Mutating an antibody Fv against a DUF192 domain-containing protein

The target is a DUF192 domain-containing protein from the Terrabacteria group.

Target sequence: MKEYYLLLGNKKIKIKKASKFLQRLIGLIGKKEFNYGLLFNNCNSIHTFFMRTEIDIIAFDNDNKIIYFKSKVPKNKILKIKNNLKDTSIIELPSNTIKNLNIGDKLTFKSK

Starting design: VH: QVQLLESGAELARPGASVKLSCKASGYTFTSFIMQWVRQRPGQGLEWIGAILTYSGDTRYSQKFKGKATLTADTSSSTASMQLSSLASEDSAVYYCARGDYKLDYWGQGTSVTVSS VL: DIQMTQSPSSLSASLGGKVTITCKANQDIDELIAWYQHKPGKGPRLLIYYADELQSGISSRFSGSGSGRDYSFSISNLEPEDAATYYCLQIYTGDKTFGGGTKLEIK

The two are predicted to dock like this:
């Protein structure tokens, strides 16, 4: 599994890439506590069906520019990002991770 | 080829229980949520509930809490629904369908008749 | 709870014609709606999802539109095989809610 870190202000958050089909289905389903984000490339929708807790999400394009974000996404919902599937990636994050983001901001990732 | 093969018709007395099955083939069973839907005679489609086949976690329509119990057996790729305390209003055709929001494949339906 | 009000409950139309069916939600569902065809003795068939996206393998004679709370589904150039009952489904939450259905008869 490839590991990346997302930089959000002074925070450094471990990101796991959801490359397996099962990882893409499950996401963060069933987890009450976690300290990492889950990255879905080529993904323009997510759902929180069967989630145990609220999550934060960031959607971004192939230039790593934020196109959508939402803090405290409710359980049992679907979110569809109005952007081309192949130009869209989504990160699922622990609740309350997002602070002071703006649409169009560029995300910074660091490889291990 | 994706297929959902449902169990055969059921005839039951009021107060009894029945267990309906839905055998999946042609895809990875644990990669999809399984939904259950019914249609009473002369009525529209009603959602009963869903099961995350990977974990066994379930979610039910409020109307069907206590009426329906959903299970999944990953070794046989079979989802099941038990209907308890049957009454005449439970007479319907019951469908399984795979998916989370796109219910793209459906079983053929199982008829349940509760005789008075 | 999300409620879907589907209209009309039934209608008749001629071959080659066009019909439109509507669904109104009791809250904004952000275009998260799907449309199904159901014929007796068979399982329902997915036609449209995300309000206007055509499912793979489905004829372009089927179309959908709408936003907010108000959604429409149309069948153009009606064929005999289109005789069926049609349902909308809100997919905004995991607690699925179908519309009441529209029975379409072809004259």
């Amino acid at each position: 599994m490839k590991e990346y870190y997302l930089l959000l202000g002074n925070k450094k958050i471990k990101i796991k890439k959801a490359s397996k089909f099962l990882q893409r289905l499950i996401g963060l389903i069933g987890k009450k506590e976690f300290n990492y984000g889950l990255l879905f490339n080529n993904c323009n929708s997510i759902h929180t069906f069967f989630m145990r807790t609220e999550i934060d999400i960031i959607a971004f394009d192939n230039d790593n520019k934020i196109i959508y974000f939402k803090s405290k996404v409710p359980k049992n919902k679907i979110l569809k990002i109005k952007n081309n599937l192949k130009d869209t990636s989504i990160i699922e994050l622990p609740s309350n991770t997002i602070k002071n983001l703006n649409i169009g901001d560029k995300l910074t990732f660091k490889s291990k | 080829q994706v297929q959902l093969l449902e169990s055969g018709a059921e005839l039951a007395r009021p107060g009894a229980s029945v267990k309906l099955s839905c055998k999946a083939s042609g895809y990875t069973f644990t990669s999809f949520i399984m939904q259950w839907v019914r249609q009473r005679p002369g009525q529209g489609l009603e959602w009963i509930g869903a099961i995350l086949t990977y974990s066994g976690d379930t979610r039910y329509s409020q109307k069907f809490k206590g009426k329906a119990t959903l299970t999944a057996d990953t070794s046989s790729s079979t989802a099941s629904m038990q209907l308890s305390s049957l009454a005449s209003e439970d007479s319907a055709v019951y469908y399984c369908a795979r998916g989370d929001y796109k219910l793209d494949y459906w079983g053929q339906g199982t008829s349940v008749t509760v005789s008075s | 709870d999300i409620q879907m009000t589907q209209s009309p409950s039934s209608l008749s139309a001629s071959l080659g014609g066009k019909v439109t069916i509507t669904c109104k939600a009791n809250q904004d569902i952000d275009e998260l709606i799907a449309w199904y065809q159901h014929k007796p003795g068979k399982g329902p068939r997915l036609l449209i999802y995300y309000a206007d996206e055509l499912q793979s393998g489905i004829s372009s004679r089927f179309s959908g539109s709408g936003s907010g709370r108000d959604y429409s589904f149309s069948i153009s150039n009606l064929e005999p095989e289109d005789a069926a009952t049609y349902y909308c489904l809100q997919i905004y939450t995991g607690d699925k809610t179908f519309g009441g259905g529209t029975k379409l008869e072809i004259k």

All structures and binding outcomes here are predictions, with no experiment behind them.

Round 1 tests VH L52F in CDR-H2 (numbering is sequential along each chain). The predicted change in binding is a large decrease. Leu52 rests against target Ile29 and Phe50, whereas the variant cannot be placed reliably on the target. Phenylalanine is still hydrophobic, so its larger, rigid ring is the likely problem. The starting sequence remains the working design.

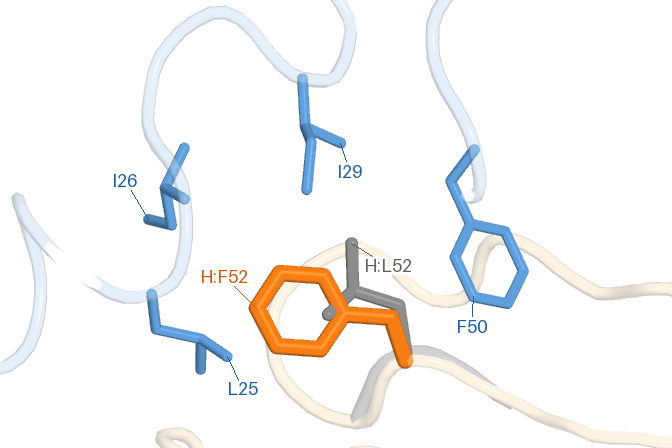
VH L52F near target Ile29 and Phe50, with the old side chain gray, the new one orange and target residues blue. These views use one predicted model apiece and draw its polar contacts as dashes; the discussion ignores those that don't recur across predictions.

Round 2 examines VH Y54T, also in CDR-H2. Predicted binding is essentially unaffected. Tyr54 touches target Leu22 and Ile26, while threonine reaches only Ile26. The Leu22 contact therefore seems dispensable, but the mutation offers no gain and is not kept.

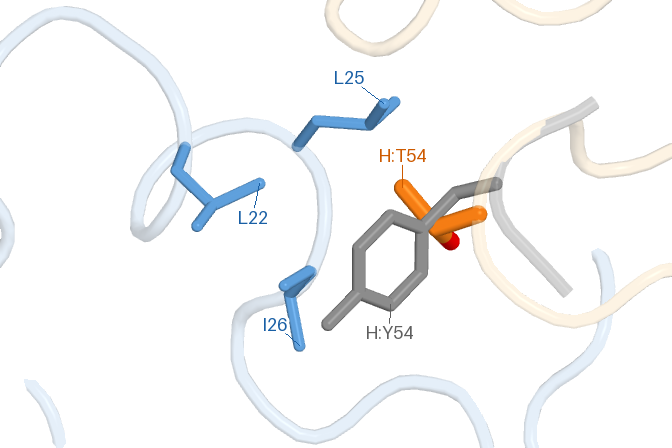
VH Y54T near target Leu22, Leu25 and Ile26.

In round 3, the VH L52D variant shows greatly reduced predicted binding. No dependable binding mode emerges. Aspartate would put a negative charge against the nonpolar target residues Ile29 and Phe50, where it probably sheds water without finding a partner. The working design keeps leucine.

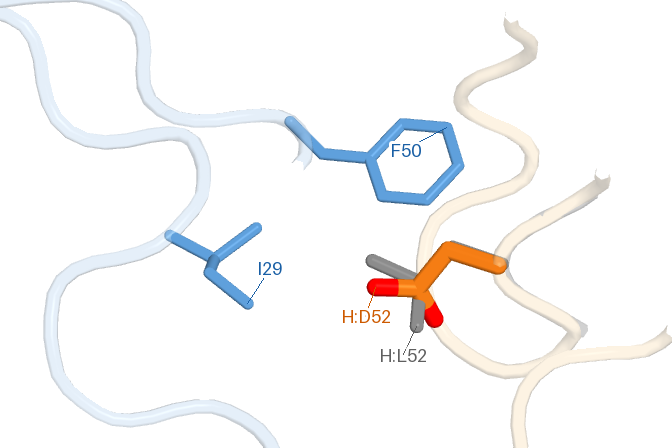
VH L52D near target Ile29 and Phe50.

With VL L32R/G94N in round 4, the antibody is expected to bind much less tightly. Leu32 in CDR-L1 lies against target Ile78, and Gly94 in CDR-L3 hydrogen-bonds through its backbone to target Asn76. The variant has no trustworthy placement. A charge beside Ile78 or a disturbed CDR-L3 backbone could be responsible, but the effects cannot be separated, and both mutations are dropped.

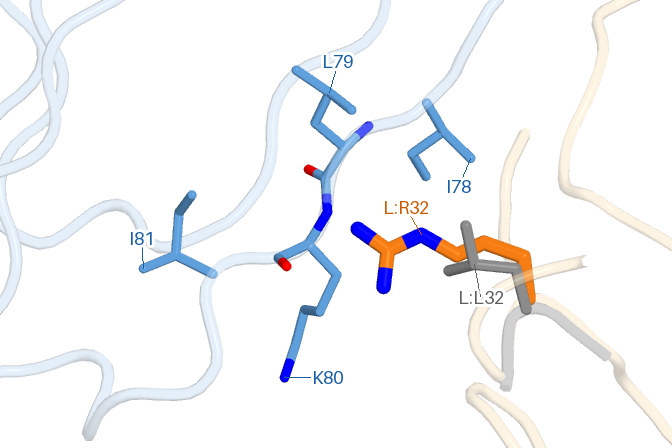
VL L32R near target Ile78, Leu79, Lys80 and Ile81.

For VH I51L in round 5, the predicted change in binding is negligible. Either side chain at this CDR-H2 position only grazes target Phe50, which may explain the tolerance. The salt bridge from VH Asp57 to target Arg52 disappears without evident cost. The working design stays as it is.

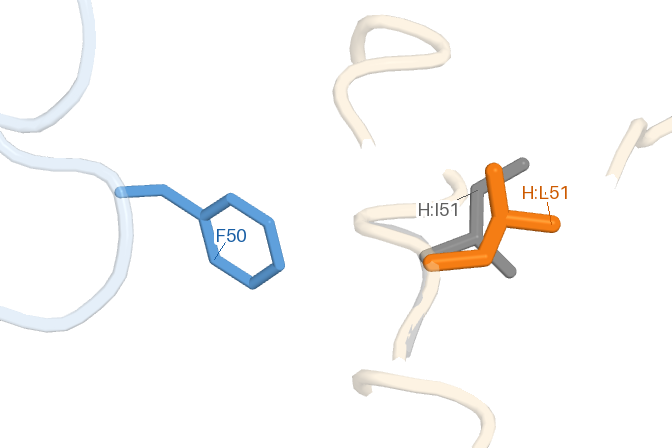
VH I51L near target Phe50.

Round 6 examines VL L32A. It enhances predicted binding. Alanine gives up most of leucine's contact with target Ile78, but VL Tyr50 now lies against target Ile78 and Ser45, and VH Tyr101 replaces it as the hydrogen-bond partner of Ser45. Meanwhile, VH Asp100 loses its packing with target Phe49, as does VL Thr93 with target Lys77. The smaller side chain may let nearby aromatic rings settle against the target's strands. This variant becomes the working design.

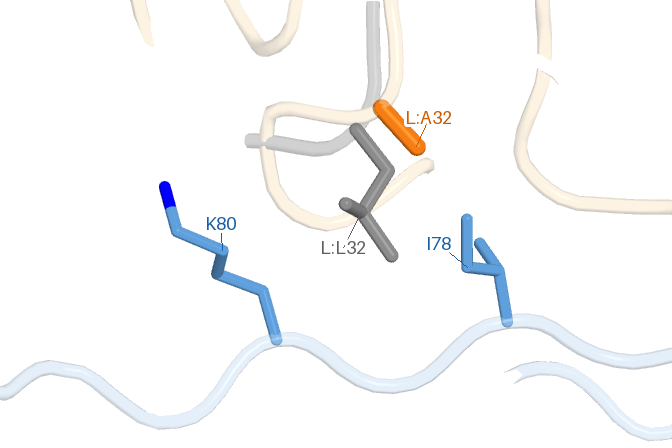
VL L32A near target Ile78 and Lys80.

In round 7, the VL T93S variant shows improved predicted binding. In this CDR-L3 position, both threonine and serine merely brush target Phe49, Asn76 and Lys77, so direct contacts do not explain the gain. Elsewhere, VL Gly94 gains backbone hydrogen bonding with target Asn76, and VH Asp100 returns to target Phe49. VH Leu52 loses target Ile29, and VH Tyr101 loses its bond to target Ser45. Removing threonine's branch may help the loop sit better. The mutation joins L32A in the working design.

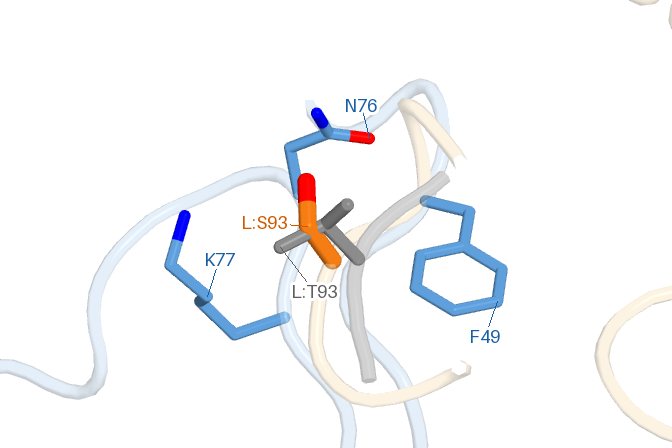
VL T93S near target Phe49, Asn76 and Lys77.

With VL Y50V in round 8, the antibody is predicted to bind far less tightly. Tyr50 in CDR-L2 spans target Ser45, Ile78 and Lys80, and the valine variant yields no reliable complex. A short, branched side chain probably cannot cover the surface that a flat ring does. The mutation is discarded.

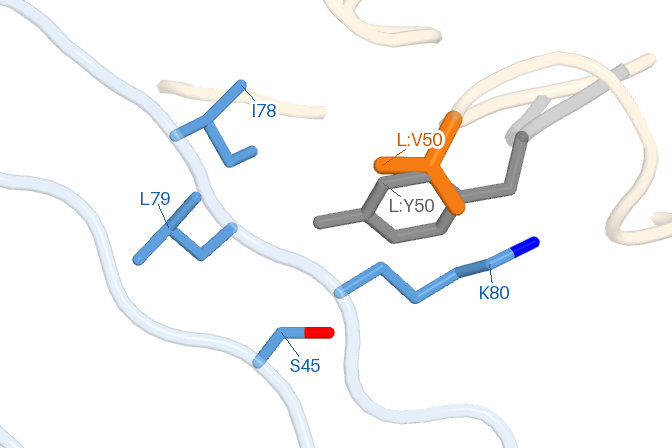
VL Y50V near target Ser45, Ile78 and Lys80.

Round 9 tests VH R59Q/VL Y50R, and the computed change in binding is a steep decrease. VH Arg59 in CDR-H2 lies along target Phe50 and Asn76, while VL Tyr50 covers the patch around target Lys80. The variant's placement is uncertain. The new arginine might repel Lys80, and glutamine might cover less of Phe50, though neither is tested alone. Neither is kept.

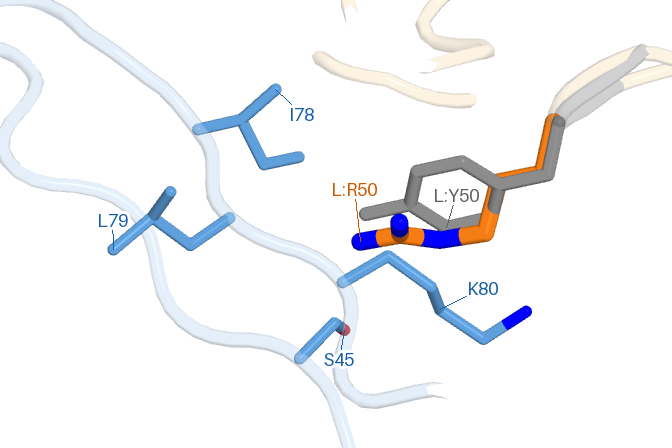
VL Y50R near target Ser45, Ile78 and Lys80.

Round 10 examines VL S93E/G94Q in CDR-L3. The pair diminishes predicted binding. Glu93 forms a salt bridge with target Lys77. Gln94 touches target Phe49, Phe50 and Asn76, hydrogen-bonds to the Phe50 backbone and keeps the backbone pairing with Asn76. However, Asn76 loses its contact with VH Arg59 and its hydrogen bond with VL Asp95. The lesson seems to be that new contacts can cost more than they return when they displace existing ones. The pair is set aside.

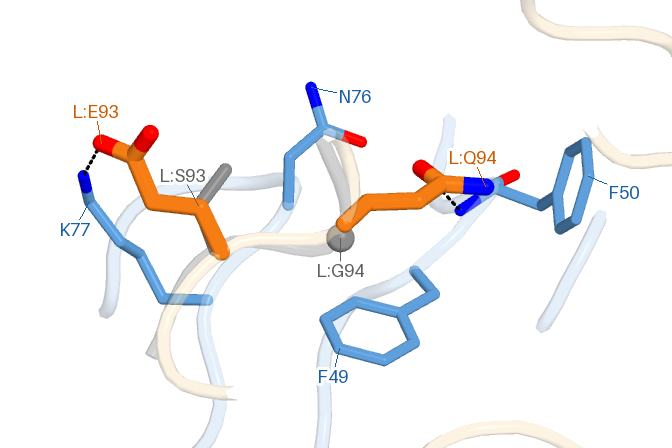
VL S93E/G94Q near target Phe49, Phe50, Asn76 and Lys77.

In round 11, the VH A50W variant shows sharply reduced predicted binding. Ala50 in CDR-H2 just reaches target Phe50, and with tryptophan no credible complex forms. A light contact need not mean spare room, and the indole probably crowds this site. Alanine stays.

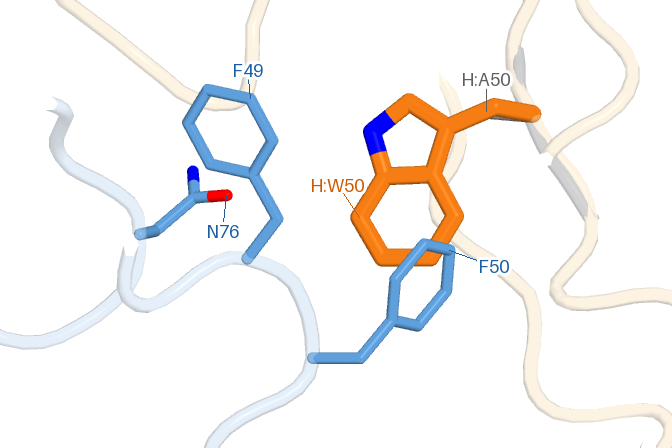
VH A50W near target Phe49, Phe50 and Asn76.

With VH S31Y/VL S93D in round 12, the antibody is expected to bind much more weakly. VH Ser31 in CDR-H1 touches target Phe21, and VL Ser93 sits at the edge of target Phe49, Asn76 and Lys77. The variant's contacts cannot be assigned reliably. Bulk at the first site or charge at the second could be at fault, and both serines are retained.

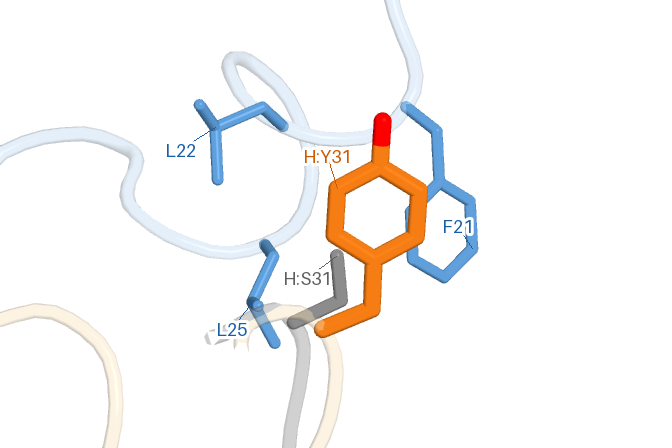
VH S31Y near target Phe21, Leu22 and Leu25.

For VL Y92H in round 13, the prediction is a large decrease in binding. Tyr92 in CDR-L3 leans on target Lys77 and pairs its backbone with that of target Ile78. The variant finds no convincing placement. Histidine could make the same backbone bond, which suggests that the tyrosine side chain matters for packing or loop shape. The working design is unchanged.

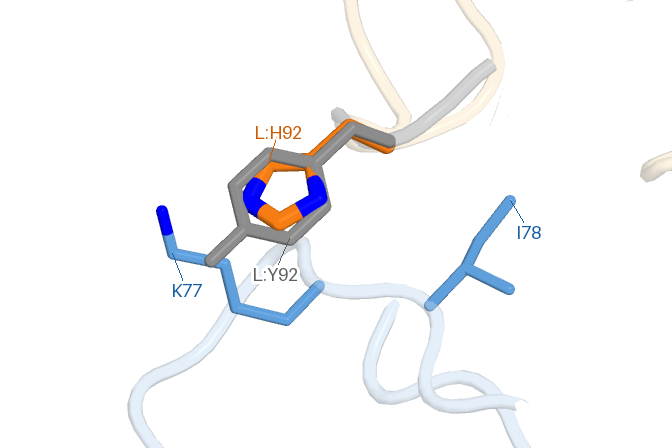
VL Y92H near target Lys77 and Ile78.

Round 14 examines VH S31L/I51W. Modelled binding is greatly diminished. Ser31 contacts target Phe21 and Ile51 skims target Phe50, but enlarging both leaves the binding mode unresolved. Crowding at either site is plausible, and the pair is rejected.

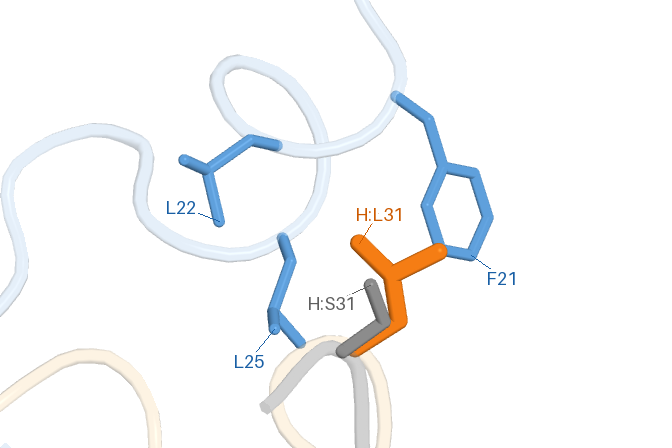
VH S31L near target Phe21, Leu22 and Leu25.

In round 15, the VH L52A/VL Y50F variant shows improved predicted binding. VH Ala52 still meets target Phe50, and VL Phe50 keeps tyrosine's contacts with target Ser45, Ile78 and Lys80. VH Tyr54 and Ser55 now reach target Arg24 and Leu28, respectively, and VH Tyr101 regains its hydrogen bond to target Ser45. Alanine may let CDR-H2 approach the target's helical region, while the VL ring appears not to need its hydroxyl. Neither mutation can be credited alone, and both are carried forward.

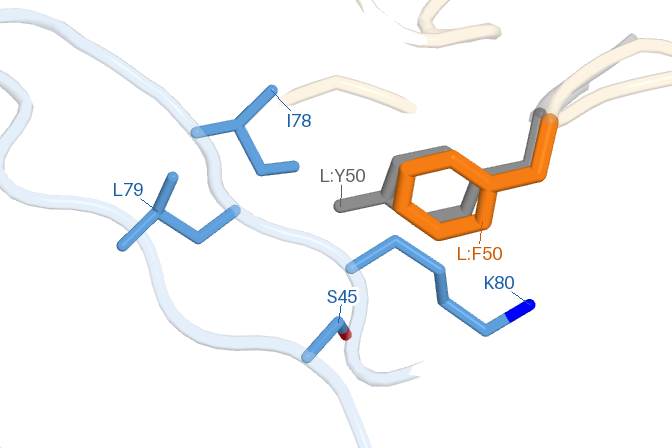
VL Y50F near target Ser45, Ile78 and Lys80.

The best design overall combines VH L52A with VL L32A/Y50F/T93S. It is predicted to bind far better than the starting design, with a confidently modelled interface.

Final design: VH: QVQLLESGAELARPGASVKLSCKASGYTFTSFIMQWVRQRPGQGLEWIGAIATYSGDTRYSQKFKGKATLTADTSSSTASMQLSSLASEDSAVYYCARGDYKLDYWGQGTSVTVSS VL: DIQMTQSPSSLSASLGGKVTITCKANQDIDEAIAWYQHKPGKGPRLLIYFADELQSGISSRFSGSGSGRDYSFSISNLEPEDAATYYCLQIYSGDKTFGGGTKLEIK

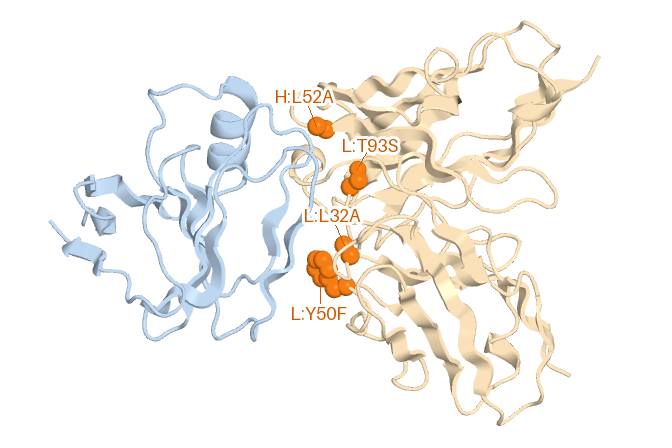
The whole final complex, with the target pale blue, the antibody pale orange and side chains that differ from the start as orange spheres.

The predictions favor a binder that surrounds target Phe50 closely, using VH Ile33, Ala50, Ala52, Asp57 and Arg59. Compact nonpolar side chains suit VH positions 50 and 52. Along the target's strands, aromatic rings are favored: VL Phe50 over Ser45, Ile78 and Lys80, VH Tyr101 against His47 and Ile78, and VL Tyr92 on the adjoining Lys77. Small residues at VL positions 32 and 93 appear to help their neighbors fit.

Polar contacts complete the modelled interface. The VL Tyr92 backbone bonds to target Ile78, VL Gly94 and Asp95 to target Asn76, and VH Asp100 to target His47. VH Asp57, VL Glu53 and VL Glu31 pair with target Arg52, Lys80 and Lys82, respectively, although no round mutates these acidic residues.

The predictions disfavor bulky rings at VH positions 50 and 52, aspartate at VH position 52, valine in place of the ring at VL position 50, and histidine at VL position 92. Larger residues at VH position 31 and VL position 94, and acidic ones at VL position 93, also fare poorly, though only paired mutations support that caution. Overall, the predictions favor keeping the aromatic contacts and backbone hydrogen bonds while trimming the side chains around them.